# Substitutions in a minibinder against a bacterial DUF1579 domain-containing protein

The target was a DUF1579 domain-containing protein from Bacteria.

Target sequence: MKYLILTALLAFADIGFCDSLPSEITPKQPTDSSLTNLLSPVGMYVVKLPSASGMGRVIILHIFKNGNALRSNIYIGRPHGDYAEEGKWQQNTDTLKLTLTGYTSRYGKEKLSKTLLFKITRNGLVTIKYDETPFGRKQINFTKVHESF

Starting minibinder: DVLEALKELLEELEELEDDDDFDEEEFKKILKKFKGKLPEKMFKQIIVQHNAVIKFMKDDDDDDDDDEEEKYYEKLRVAKAVLLPYVLYNEAEQ

Modelled complex:
């Protein structure tokens, strides 16, 4: 029983990896190092979300080359609600893990412990695990708007 | 020193934000003051980043009144948010 479970996991992992390759139409990539040419999540991203006031808010997400990250929130039409969250990021294949540990607002600084997950796409970041799911949204799509340093 | 100029710019924007009489000309004057103190490429990047965020705040309909007072206040708050990472993390280019 134990060995059958282990064997099935190994076979399943191999099958899943092979099935994730692009279409068979172009199977002959001579040096298919696409696994080493993963998209970098480094960049500046923006999304506009609804807010309780109905005027909305903008979230700016910065992913930096040095491993730092910053998430800023700007409430449209509401003074004093803006905040920023500092943290670090890691990449595993097409997944970005963001760990936020600091929070700054007009009221001061606080410590955080949040982990967020995103799928890295060509044009942005798509949430896998996020700390809000506003108004029935299954996912939030951040649009890449600029390079980061 | 570029980092000191970035810190000063952020502080002046924070002081302007606390001013009840904020207007676009004061905001533009501050930006112009620091244009010569920052590397030209960096200043242009900050402006492009700022404008990209503003576009997302306005991506509804075509507004002829882009210069309304509340929009100036929001532009200033976006500028602070765009500058913050330059102050916090750009020191790695030392």
């Amino acid at each position: 029983m134990k060995y059958l479970i282990l064997t099935a996991l190994l076979a399943f992992a191999d099958i899943g990896f092979c099935d994730s390759l692009p279409s068979e139409i172009t199977p002959k990539q001579p040096t298919d190092s696409s696994l080493t040419n993963l998209l970098s999540p480094v960049g500046m991203y923006v999304v506009k979300l609804p807010s309780a006031s109905g005027m909305g808010r903008v979230i700016i997400l910065h992913i930096f080359k040095n491993g730092n990250a910053l998430r800023s929130n700007i409430y449209i039409g509401r003074p004093h609600g803006d905040y920023a969250e500092e943290g670090k990021w890691q990449q595993n294949t097409d997944t970005l893990k963001l760990t936020l540990t600091g929070y700054t607002s007009r009221y001061g600084k606080e410590k955080l412990s949040k982990t967020l997950l995103f799928k890295i796409t060509r044009n942005g970041l798509v949430t896998i695990k996020y700390d809000e799911t506003p108004f029935g949204r299954k996912q939030i799509n951040f649009t890449k708007v600029h390079e980061s340093f | 020193d570029v980092l000191e100029a970035l810190k000063e710019l952020l502080e002046e924007l924070e002081e302007l934000e606390d001013d009840d009489d904020f207007d676009e000309e004061e905001f533009k004057k501050i930006l112009k003051k620091f244009k010569g103190k920052l590397p030209e490429k960096m200043f242009k990047q900050i402006i492009v980043q700022h404008n990209a965020v503003i576009k997302f705040m306005k991506d509804d309909d075509d507004d002829d009144d882009d210069d309304e007072e509340e929009k100036y206040y929001e532009k200033l708050r976006v500028a602070k948010a765009v500058l913050l990472p330059y102050v916090l993390y750009n020191e790695a280019e030392q």

All structures and effects reported here were computed rather than measured.

## 1. Y89E

Binder Tyr89, in helix 4, lay against target Phe64 and Asn68 and hydrogen-bonded to Glu86. When Y89E was introduced, predicted binding declined. Glu89 reached target Asn66 and Phe149 but kept none of the old contacts. A carboxylate probably suited the neighbourhood of Phe64 and acidic Glu86 less than an aromatic ring did.

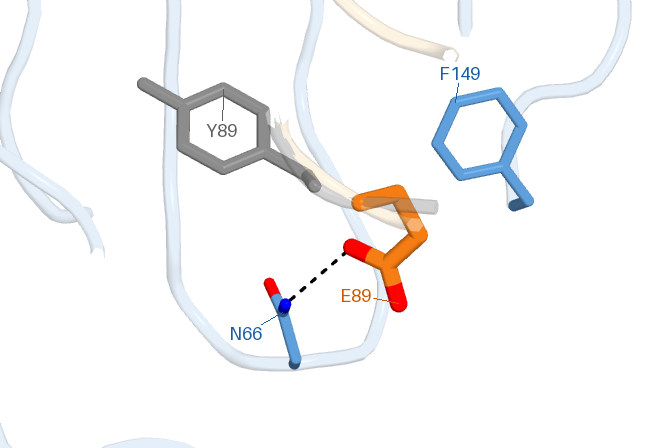
Y89E, with the old side chain gray, the new one orange, and target Asn66 and Phe149 blue. The close-ups each come from a single predicted structure, whose polar contacts are dashed; the description keeps to bonds found in a majority of the models.

## 2. Y73W

Binder Tyr73, in helix 4, rested on target loop residue Pro79. Set against the starting design, Y73W was indistinguishable in predicted binding. The binder shifted and Trp73 found no lasting contact, suggesting that the Pro79 contact was dispensable.

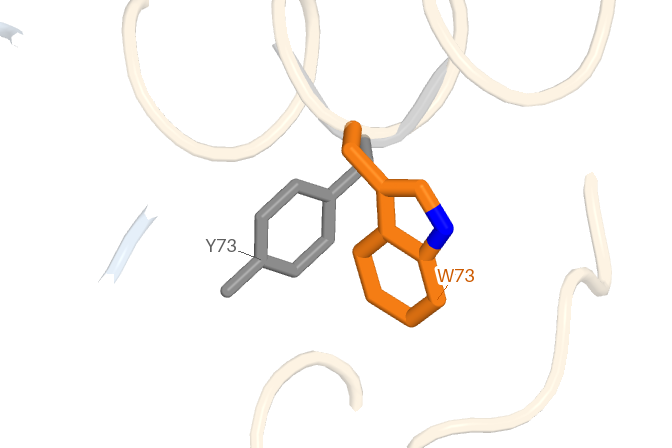
Y73W, with no target residue near enough to draw.

## 3. Q49R/F56M

In binder helix 3, Gln49 touched target Met44 and His146, while Phe56 covered Val46, Thr143 and Val145. Q49R/F56M behaved as a compromised binder in the prediction. Arg49 formed a salt bridge with target Glu147, but Met56 moved toward Val47, Lys48 and Val58. Uncovering Thr143 and Val145 may have outweighed the new charge pair.

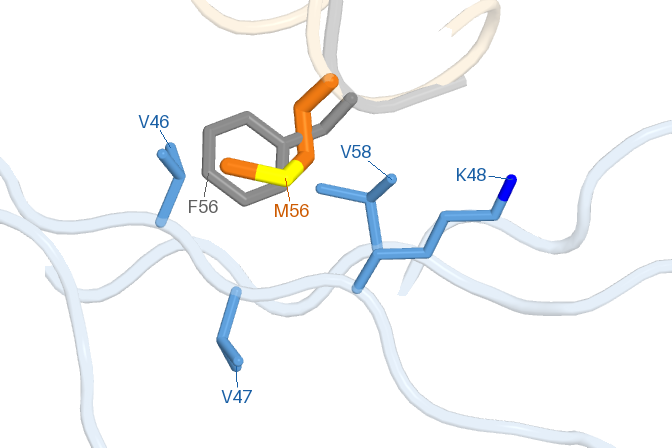
F56M beside target Val46, Val47, Lys48 and Val58.

## 4. F56E/V78A

F56E was paired with shortening binder Val78, which met target Ile74 from helix 4. Predicted binding went down. Glu56 hydrogen-bonded to the target Lys48 backbone but left Thr143 and Val145, and Ala78 only grazed Ile74. Placing a charge among valines and thinning the hydrophobic packing could each have contributed.

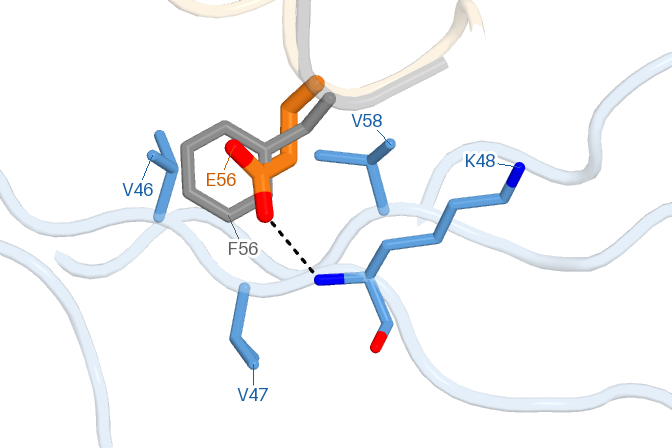
F56E beside target Val46, Val47, Lys48 and Val58.

## 5. F56Y/A81G

Here binder Phe56 gained a hydroxyl, and Ala81, also against target Ile74, lost its methyl group. Per the model, F56Y/A81G probably impaired recognition severely. Tyr56 retained the phenylalanine's partners and added a hydrogen bond to the target Lys48 backbone, whereas Gly81 made only glancing contacts. Glycine, which also destabilizes helices, was the likelier cause, though it was not tested alone.

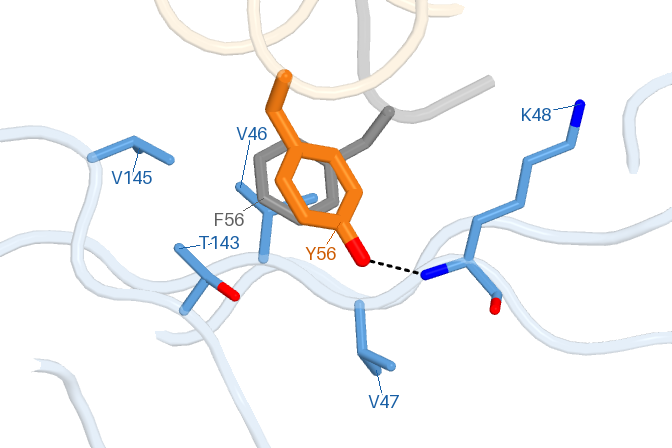
F56Y among target Val46, Val47, Lys48, Thr143 and Val145.

## 6. R77K

Binder Arg77, in helix 4, formed a salt bridge with target Asp82 and a hydrogen bond to the Tyr75 backbone. With R77K, predicted binding improved. Lys77 kept both, added hydrogen bonds to the backbone of target Arg78 and His80, and lay against Ile74 and Pro79. Its compact ammonium group apparently fitted this loop better than the broad guanidinium. R77K was carried forward.

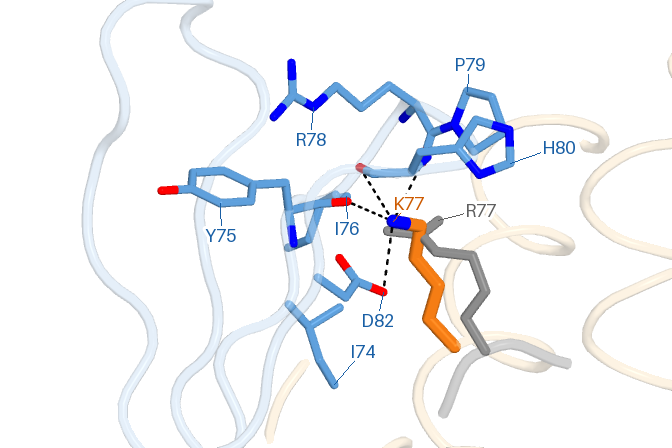
R77K beside the target segment from Ile74 to Asp82.

## 7. K77R/L88Y

This trial returned the loop-bound Lys77 to arginine and enlarged binder Leu88, which contacted target Leu70 and Glu86. Against the best design so far, predicted binding was far inferior. Arg77 lacked the hydrogen bond to target His80, while Tyr88 extended to Phe64 and Asn68. The reversion probably explained part of the loss, leaving the tyrosine's share uncertain.

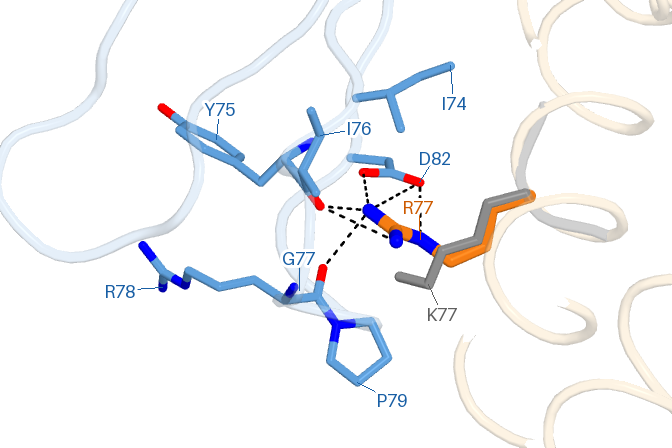
K77R near target Tyr75, Arg78, Pro79 and Asp82.

## 8. K44R

Binder Lys44, in helix 3, had no persistent partner on the target. K44R was predicted to behave like the best design so far. Arg44 also remained unengaged, as expected for a conservative exchange outside the interface.

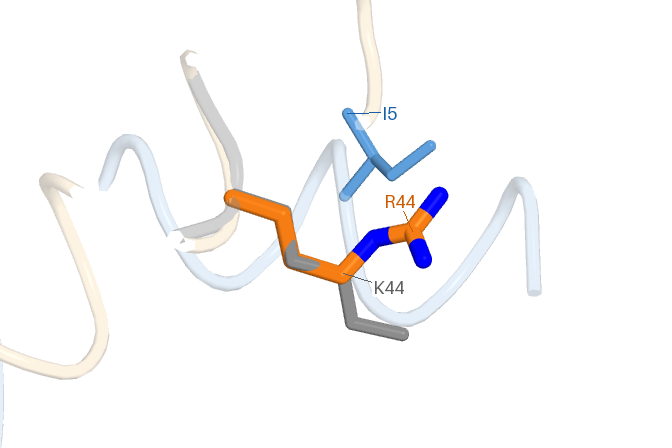
K44R with target Ile5.

## 9. E14M/A81G

Binder Glu14, in helix 1, skimmed target Arg106, and Ala81 sat against Ile74. For E14M/A81G, predicted binding was sharply down. Met14 merely brushed target Ile5, Gly81 again packed poorly, and binder Lys77 lost its contact with Pro79 as the binder moved. A second large loss involving Gly81 strengthened the inference that alanine mattered, without excluding an effect of Met14.

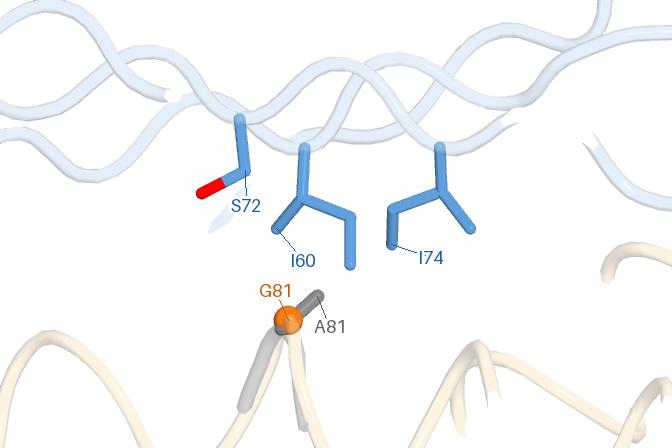
A81G facing target Ile60, Ser72 and Ile74.

## 10. Q49M/F56I

Binder Gln49 now also hydrogen-bonded to the target Glu147 backbone, and Phe56 spanned Val46, Val47, Thr143 and Val145. The model indicated that Q49M/F56I probably weakened recognition greatly. Met49 reached target Phe149 but lost the hydrogen bond, and Ile56 held only Val46 and Thr143. Either the missing amide or the smaller, branched side chain could have been responsible.

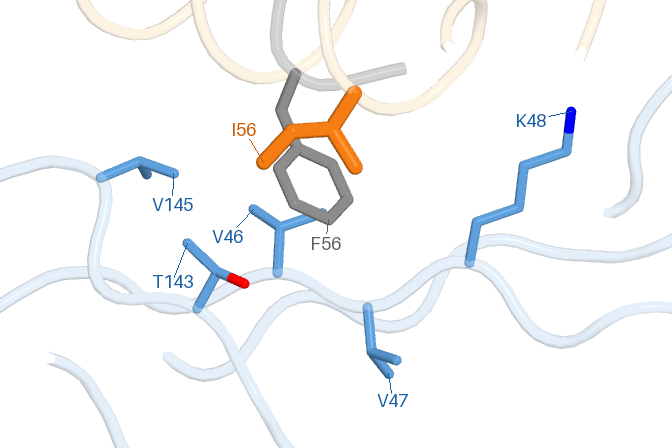
F56I near target Val46, Val47, Lys48, Thr143 and Val145.

## 11. P85A

Binder Pro85, in helix 4, lay on target Phe64 and Leu70. On introducing P85A, predicted binding held steady. Ala85 kept Phe64 and exchanged Leu70 for His62, so a small nonpolar residue seemed sufficient. Proline was retained.

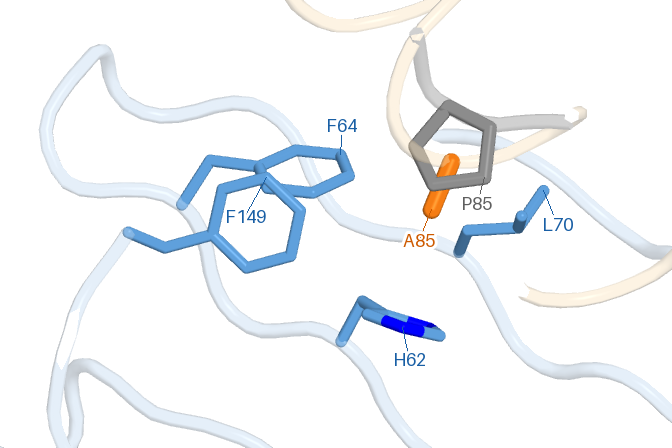
P85A with target His62, Phe64, Leu70 and Phe149.

## 12. E24F/D66L

Neither binder Glu24, in helix 2, nor Asp66, in a loop, engaged the target consistently. Compared with the best design so far, E24F/D66L was superior in predicted binding. In a shifted pose, Phe24 settled on Lys2 and Tyr3 of the target's N-terminal helix, and Leu66 met Ile76. Replacing idle carboxylates with hydrophobic groups plausibly widened the interface, although their separate contributions were unresolved. Both were carried forward.

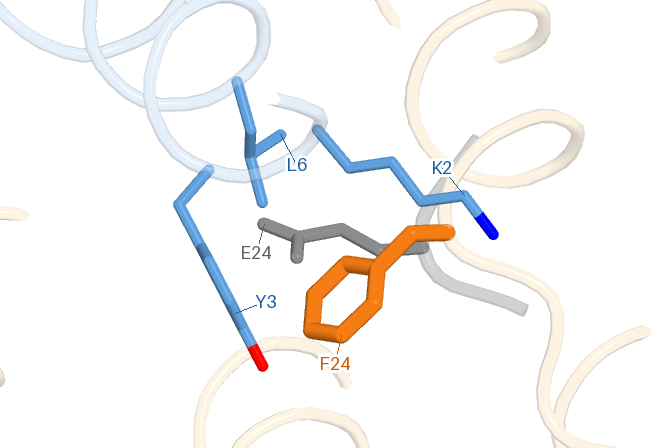
E24F beside target Lys2, Tyr3 and Leu6.

## 13. N51K

Binder Asn51, in helix 3, lightly touched target Leu10, Ala11 and Phe12. N51K behaved in the model as an equivalent of the best design so far and was not kept. Lys51 made no stable contact, implying that those marginal contacts contributed little.

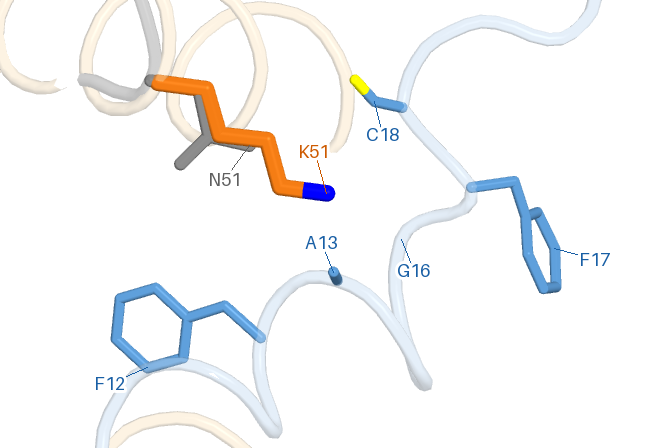
N51K near the target segment from Phe12 to Cys18.

## 14. K41R

Binder Lys41, also in helix 3, lacked a regular target partner. For K41R, predicted binding was flat. Although the binder shifted, Arg41 found no partner either, which probably explained the tolerance.

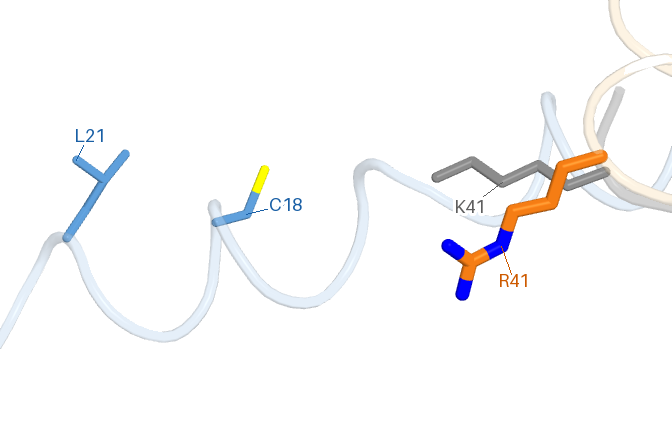
K41R with target Cys18 and Leu21.

## 15. F56L/K77R

This trial altered binder Phe56, on the target's valine-rich strands, and Lys77, in the loop beside Asp82. According to the model, F56L/K77R probably impaired recognition. Leu56 abandoned target Thr143 and Val145, while Arg77 lost the backbone hydrogen bonds to Arg78 and His80. The result agreed with the preference for lysine but did not isolate the effect of leucine.

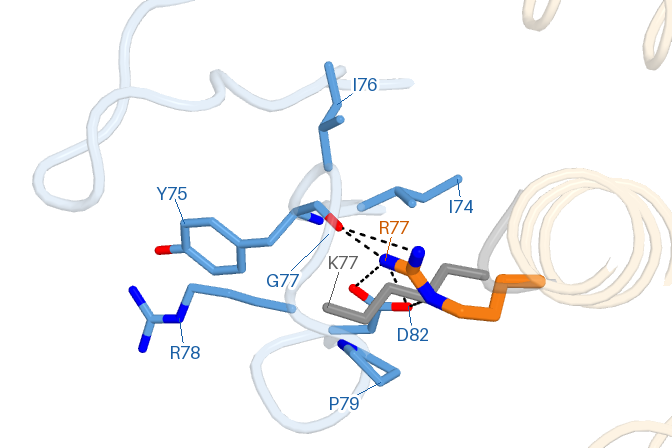
K77R near target Tyr75, Arg78, Pro79 and Asp82.

## The best design and what the target favors

The best design carried E24F/D66L/R77K and was predicted, with a confidently modelled interface, to bind far better than the starting design.

Final sequence: DVLEALKELLEELEELEDDDDFDFEEFKKILKKFKGKLPEKMFKQIIVQHNAVIKFMKDDDDDDDLDEEEKYYEKLKVAKAVLLPYVLYNEAEQ

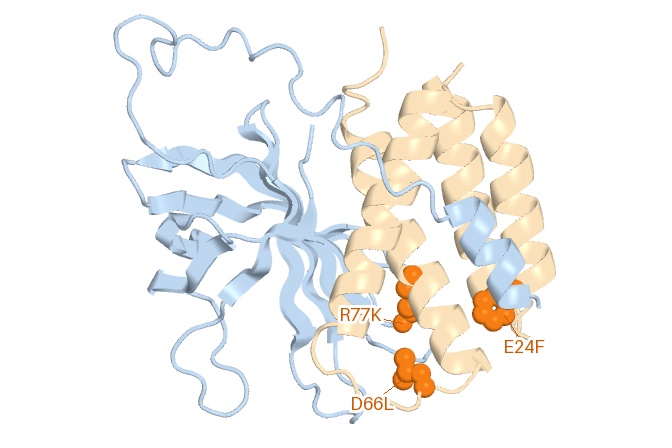
The final complex, with the target pale blue, the binder pale orange and the substituted side chains as orange spheres.

The predictions favored an interface carried by binder helices 3 and 4. The clearest preference was for lysine over arginine at position 77, pairing with target Asp82 while hydrogen-bonding to the backbone of Tyr75, Arg78 and His80.

On the target's strands, they favored binder Phe56 over Val46, Thr143 and Val145, Ala81 against Ile74, and Tyr89 against Phe64. Position 85 accepted proline or alanine. At the edges, binder Gln49 supplied a hydrogen bond to the target Glu147 backbone, and hydrophobic Phe24 and Leu66 were favored as a pair, reaching target Tyr3 and Ile76.

The predictions argued against glutamate at binder position 89, glycine at 81, and replacing Phe56 or Gln49, although only the first was tested alone. The substitutions tried at positions 41, 44, 51 and 73 offered no predicted gain.